Student: The target is a DUF2344 domain-containing protein from unclassified Candidatus Omnitrophota.

Target sequence: MYRINFVFTKTGMMKYISHLDLMRTLARAMRRAGLPLKLSEGFSPHPKLSLKRALKLGVESENEEGSIILSLPVPPDQFKEKLQPQLPEGIRIKDVHGNFN

Starting antibody Fv, with each chain numbered sequentially: VH: DVQLQESGPSLVKPSQTLSLTCSVTGDSITYGEWSWIRKFPGNRLEYMGFVDTYGDTDYNPSLKSRISITRDTSKNQYYLDLNSVTTEDTATYYCANNNLDYWGQGTLVTVSA VL: DIVLTQSPATLSVTPGNSVSLSCRASQSVSSFLHWYQQKSHESPRLLIKYASTRESGIPSRFSGSGSGTDFTLSINSVETEDFGMYFCQQSGNYPSTFGGGTKLEIK

The two are predicted to dock like this:
């Protein structure tokens, strides 16, 4: 399993979406990007996406962090390159780090 | 503003389970990642693990068979259980959000016969 | 686990002088490196996040730099309230790890 950590912005109109809507937005963008997402176990599987914190509505940030577990390795630059075009304005990927070793 | 406060016993006997509570105010623990960290004598810090929005956990492999982190979102509390403690587990235990920008005050737990 | 090596272990400085504290990672953590101050009987206080971003409320005399494996915390014109322990912490590889600390003390 391959864990990717990423830093992103939540700015502009995106500061008004809820935490769960942000998670859905990210997960859907990752699916549209064709990323090989690892799903959780159980009866209602979901992508193994986790965000470190929930911002209150209306609060902007330049430095939010999340992680996603992939079923196949994807180089960090390629992850960002595939994902960014699928994200709405206000969500920009700033840095990506992956554990390939 | 988010505040975290640890509570639990300050003295635990070897082979027992160390159990701590983190009470959180000013934010809901339902969302985000909530962690435990400990500081040993001699200023060595160790990240222990976290619980996430889905209630899933991820633990430091050095503790994997002994550690359990759970939460109760209705009380806005999350918990640390560390089984089979030894004197090497004597430390100040902190709860914190997983960005590690909000920390509790810390609680010293001594493991002694 | 990623080992973070901080140097020097102790740094003695006269207030008003500037210092740099080093943190070196055993393998790249990209920009996922953070700096904390901890004074006696207090919890750690986040100073710098993601190598170079100052946390809100932190004086501008604190700055961070570096990426990958080599990171520096700089304190320009050290003030008496700056004495204490400084730790680096990485969040790029799980589990997160901390450096051994640098003690900043009055010369």

Tutor: All the structures and binding outcomes here are computed by a model rather than measured.

Student: With H: and L: marking the antibody's heavy and light chains, and target residues left unprefixed, what affinity change is expected for S to P at position L:91?

Tutor: A large predicted decrease. In CDR-L3, the backbone of L:S91 hydrogen-bonds to N5 on a target strand. With proline, the antibody adopts a different pose, and this residue only grazes R32, A33 and G34. Proline restricts the backbone and lacks an amide hydrogen, so it may disrupt the loop's fit.

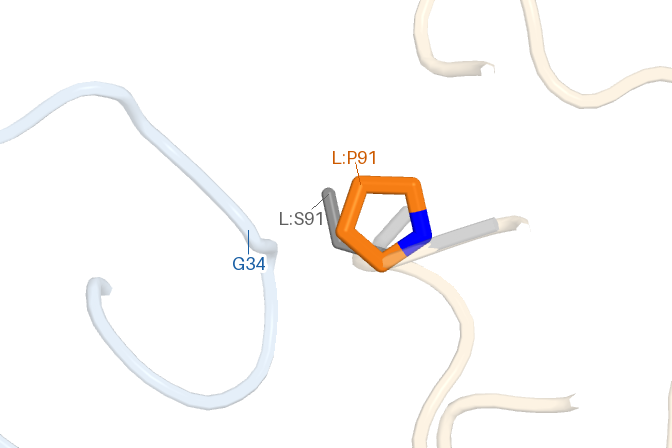
S to P at L:91 near target G34, with the old binder laid onto the new pose, the old side chain gray, the new one orange and the target blue. Only one of the repeated predictions is pictured each time, with dashes for its possible hydrogen bonds; some don't hold up in repeat predictions, and the text doesn't count them.

Student: How does V to K at position L:29 affect complex formation?

Tutor: It is predicted to be strongly disfavoured. L:V29 in CDR-L1 makes only slight contact with H97, and the lysine variant has no reliable placement on the target. Valine may support the loop from within, a job that suits a long, charged side chain poorly.

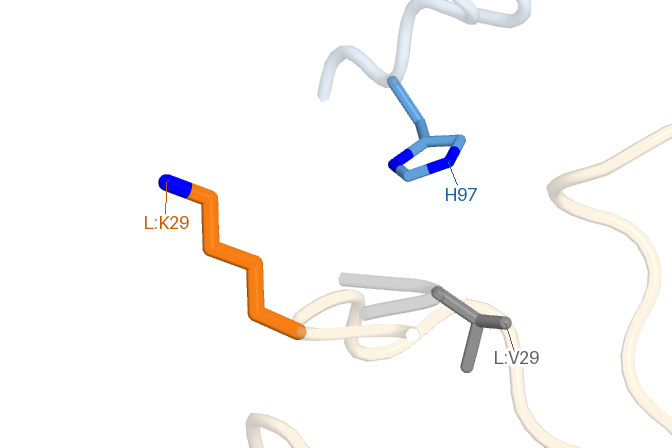
V to K at L:29 near target H97, overlaid on the earlier pose.

Student: Can I order D to F at position H:52 without worrying about losing binding?

Tutor: No, predicted binding drops sharply. H:D52 in CDR-H2 lies at the edge of contact with S50, on a target strand. With phenylalanine the model cannot settle on a complex, perhaps because a bulky, nonpolar ring fits badly beside that small hydroxyl group.

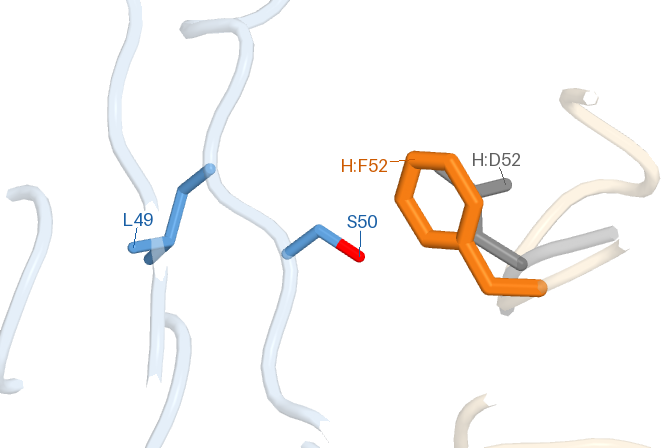
D to F at H:52 near target L49 and S50, overlaid on the earlier pose.

Student: I only have budget for variants that improve binding. Does F to Y at position L:32 qualify?

Tutor: It doesn't; predicted binding falls a long way. L:F32 in CDR-L1 nestles against N5, F6, V7, E65, D95 and H97. Tyrosine adds only a hydroxyl, yet no dependable pose emerges. Such a snug site may offer that group neither room nor a suitable partner.

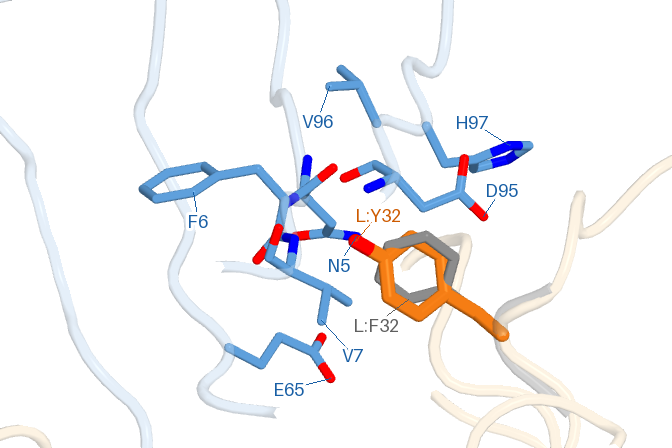
F to Y at L:32 among target N5, F6, V7, E65, D95, V96 and H97, overlaid on the earlier pose.

Student: What is the expected affinity change for N to K at position H:98?

Tutor: A large decrease is expected. H:N98 in CDR-H3 just brushes K52 in a target loop, and the lysine variant's placement is uncertain. A longer, positive side chain could crowd this spot and be repelled by K52 and neighbouring R53.

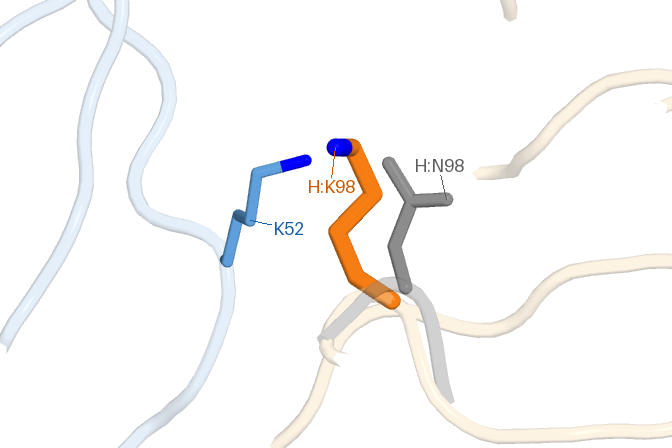
N to K at H:98 near target K52, overlaid on the earlier pose.

Student: What does S to I at position L:91 do to complex formation?

Tutor: The model strongly disfavours it. Serine provides the backbone hydrogen bond to N5, whereas isoleucine yields no trustworthy pose. Taken with proline, this suggests that the bond depends on a small residue that lets the loop keep its shape.

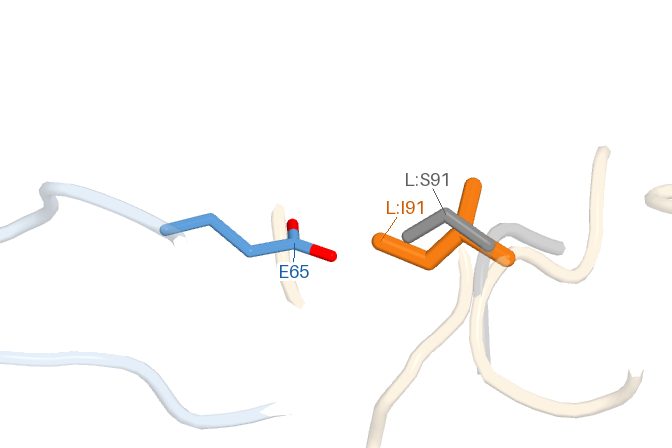
S to I at L:91 near target E65, overlaid on the earlier pose.

Student: Can I order F to W at position H:50 and expect to keep binding?

Tutor: No, the prediction is a steep drop. H:F50 in CDR-H2 has only glancing contact with S50, and the tryptophan variant cannot be placed with confidence. That contact explains little, though the larger ring might disturb the antibody's own packing.

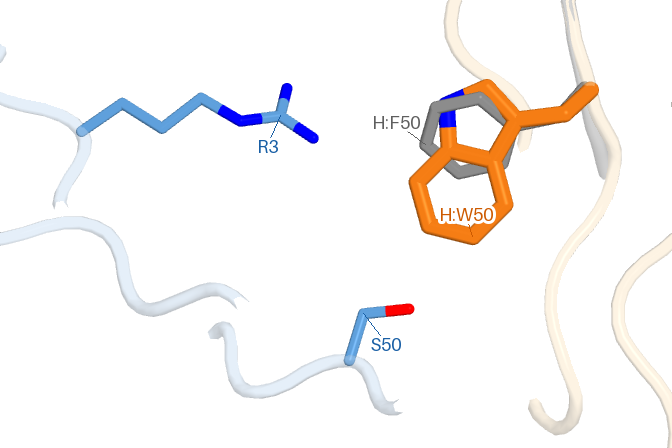
F to W at H:50 near target R3 and S50, overlaid on the earlier pose.

Student: Does D to M at position H:52 earn a place in a budget reserved for improvements?

Tutor: It doesn't; predicted binding goes down. Methionine rests against S50, which aspartate hardly reaches. H:E33 gains a salt bridge with K52 and H:D56 a hydrogen bond to H46, but H:Y54 loses its packing on M23. Flexible methionine seems easier to accommodate than phenylalanine, yet both results point to a preference for a small polar residue.

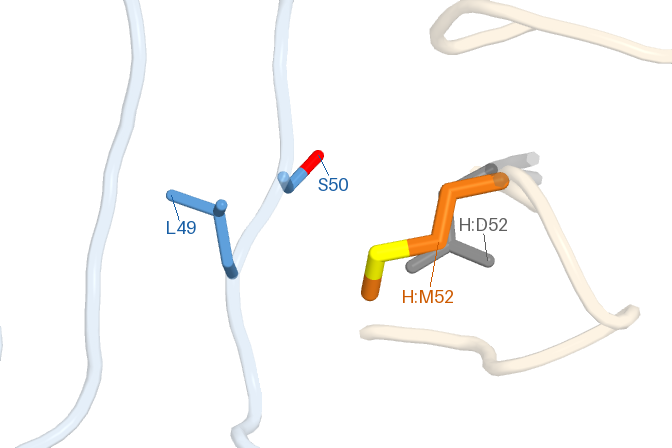
D to M at H:52 beside target L49 and S50.

Student: What affinity change should I expect from Y to D at position H:54?

Tutor: A large computed decrease. H:Y54 in CDR-H2 lies against M23 on a target helix and H46 in a loop. Aspartate keeps contact with H46, hydrogen-bonds to it and forms a salt bridge with K48, as H:D52 and H:D56 now do too. However, it no longer packs on M23, and L:Y94 loses its packing on R3. Exposed charge pairs apparently cannot replace the ring's nonpolar contact.

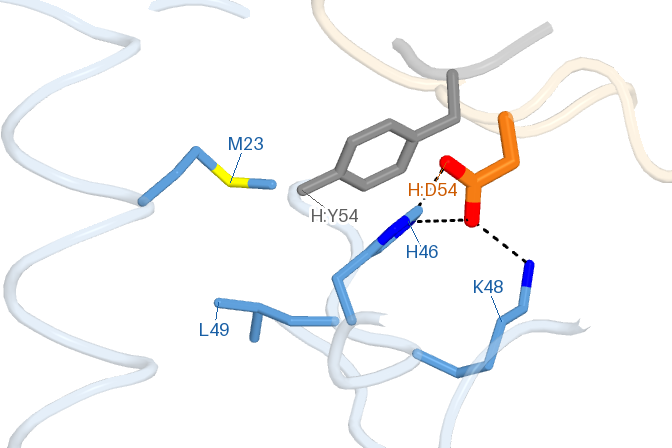
Y to D at H:54 with target M23, H46, K48 and L49.

Student: Predict the outcome of G to Q at position L:92 on complex formation.

Tutor: Complex formation is predicted to be heavily disfavoured. L:G92 in CDR-L3 hydrogen-bonds to N5 through its backbone, and glutamine leaves the model without a convincing pose. Glycine may allow a turn, or a closeness to the strand, that glutamine prevents.

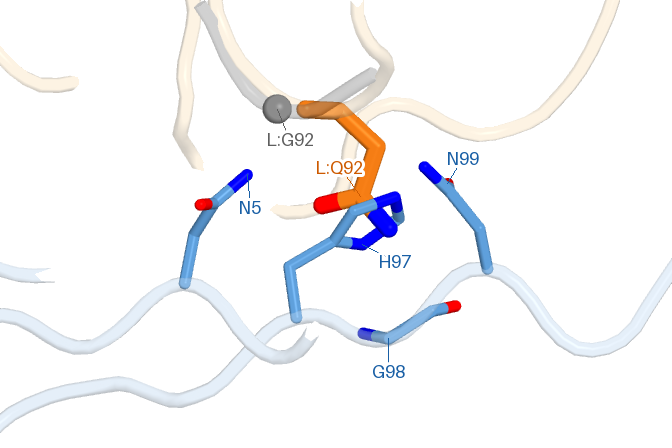
G to Q at L:92 near target N5, H97, G98 and N99, overlaid on the earlier pose.

Student: Can I order Y to D at position L:94 without risking binding?

Tutor: Yes, on the prediction, binding should improve. L:Y94 in CDR-L3 leans on R3 in a target strand. Aspartate preserves that contact and adds a salt bridge with R3, while H:E33 gains one with K52. Unlike at H:54, the swap seems to match a charge without sacrificing the old packing partner. This variant replaces the starting design as the current lead.

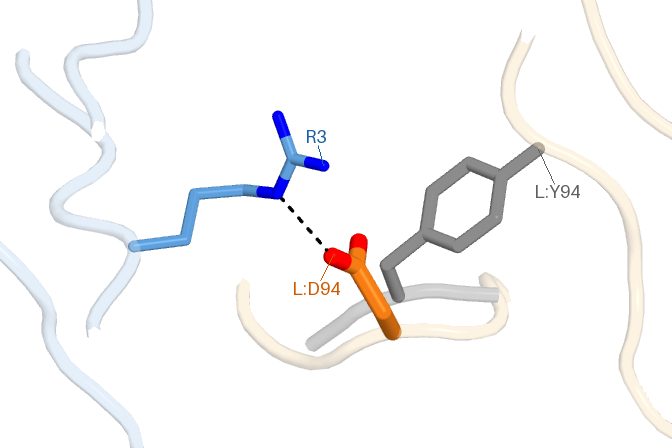
Y to D at L:94 beside target R3.

Student: If I pay only for improvements over the current lead, does S to V at position L:28 qualify?

Tutor: It doesn't; predicted binding is about flat. Serine and valine alike only skim H97, suggesting that this CDR-L1 position is peripheral. Elsewhere, H:D101 loses its salt bridge with R53 at no evident cost. The current lead keeps serine.

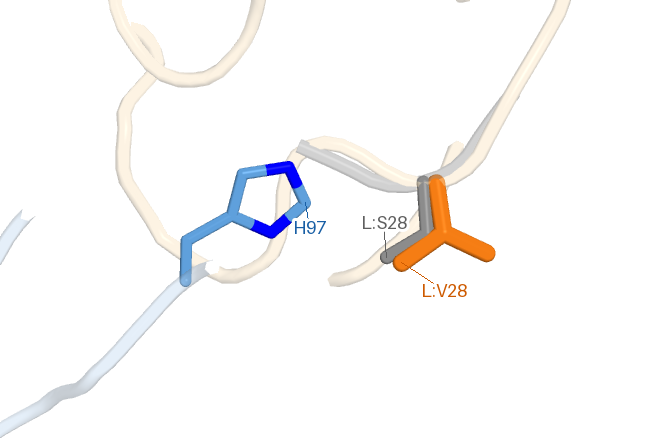
S to V at L:28 near target H97.

Student: What is the expected affinity change for Y to S at position H:31?

Tutor: A predicted decrease. H:Y31 in CDR-H1 covers H19 and L20 on the target helix, while serine scarcely reaches H19 and A54. H:N98 gains packing on K52, but H:E33 loses its salt bridge there. Serine is probably too small to cover the helix surface.

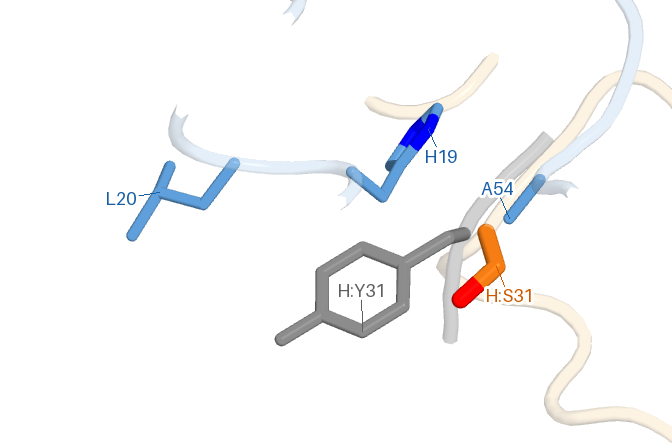
Y to S at H:31 with target H19, L20 and A54.

Student: How does complex formation fare with S to V at position L:30?

Tutor: It is predicted to be much less favourable. L:S30 in CDR-L1 both touches H97 and hydrogen-bonds to it; valine keeps only the packing. Also lost are the backbone hydrogen bonds from L:S31 to D95 and from L:S91 to N5, and the bond between L:N93 and H97. The serine hydroxyl seems to anchor a wider polar network.

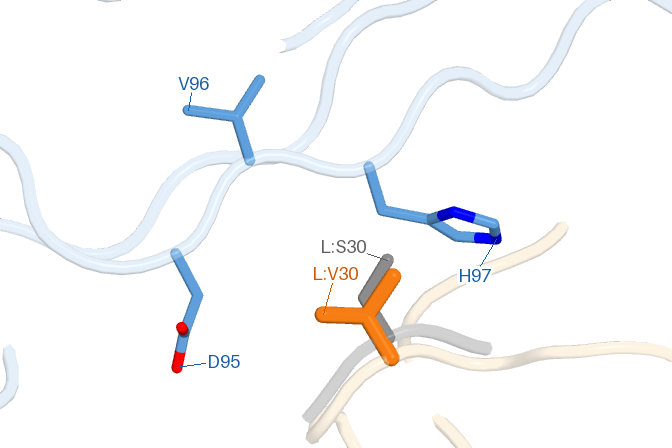
S to V at L:30 with target D95, V96 and H97.

Student: Can I order N to G at position H:98 without worrying about losing binding?

Tutor: Yes, binding is predicted to improve. Glycine, like asparagine, has little contact with K52, so the changes lie elsewhere. H:D52 gains a hydrogen bond to S50, H:D56 gains one to H46, and H:T53 packs against M23. Meanwhile, H:N99 loses packing on K52 and L:G92 its backbone bond to N5. Removing the side chain may let the heavy chain settle better, consistent with lysine's poor showing here. This round's edit joins the current lead.

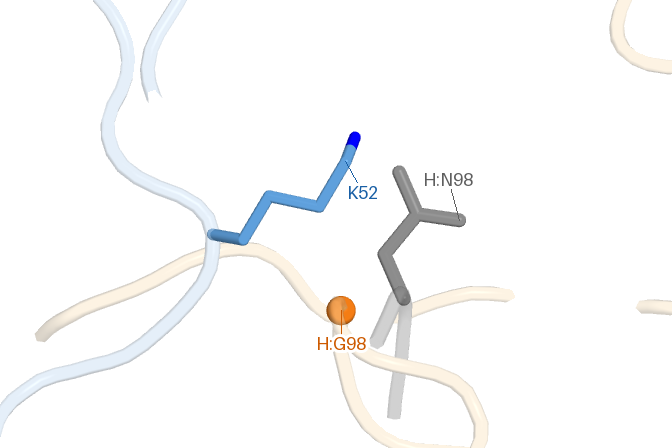
N to G at H:98 near target K52.

Student: Which design comes out best overall?

Tutor: The one combining Y to D at position L:94 with N to G at position H:98. It is predicted to bind far better than the start, with a confidently modelled interface.

Final sequence: VH: DVQLQESGPSLVKPSQTLSLTCSVTGDSITYGEWSWIRKFPGNRLEYMGFVDTYGDTDYNPSLKSRISITRDTSKNQYYLDLNSVTTEDTATYYCANGNLDYWGQGTLVTVSA VL: DIVLTQSPATLSVTPGNSVSLSCRASQSVSSFLHWYQQKSHESPRLLIKYASTRESGIPSRFSGSGSGTDFTLSINSVETEDFGMYFCQQSGNDPSTFGGGTKLEIK

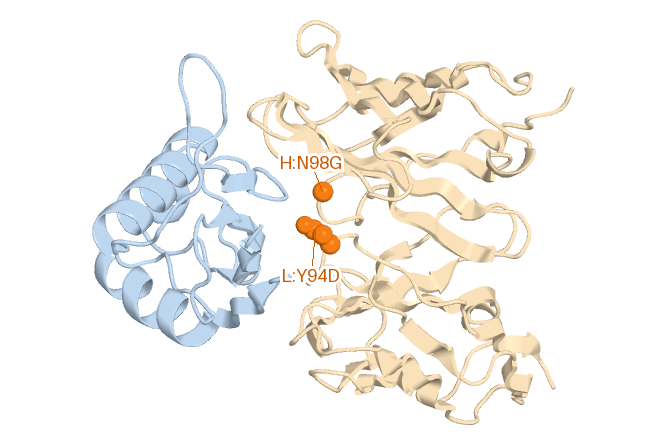
The final complex, with the target pale blue, the binder pale orange and the side chains that differ from the start as orange spheres.

Student: So what does this target want from a binder?

Tutor: Along the strands contacted by the light chain, the predictions favour phenylalanine at L:32, a hydroxyl at L:30 for H97, and aspartate at L:94 for R3. They also favour keeping serine at L:91 and glycine at L:92 beside N5, and valine at L:29.

On the heavy chain, they favour aromatic rings at H:31 and H:54 against H19, L20 and M23, a small polar residue at H:52 for S50, and glycine at H:98. H:E33, which grips S50 through K52, and L:Y50, against V7, N63 and E65, also carry the modelled interface, though neither is tested by an edit.

They argue against extra bulk at L:32, L:91, L:92, H:50 and H:52, lysine at L:29 or H:98, and giving up aromatic packing on the helix, even in exchange for salt bridges.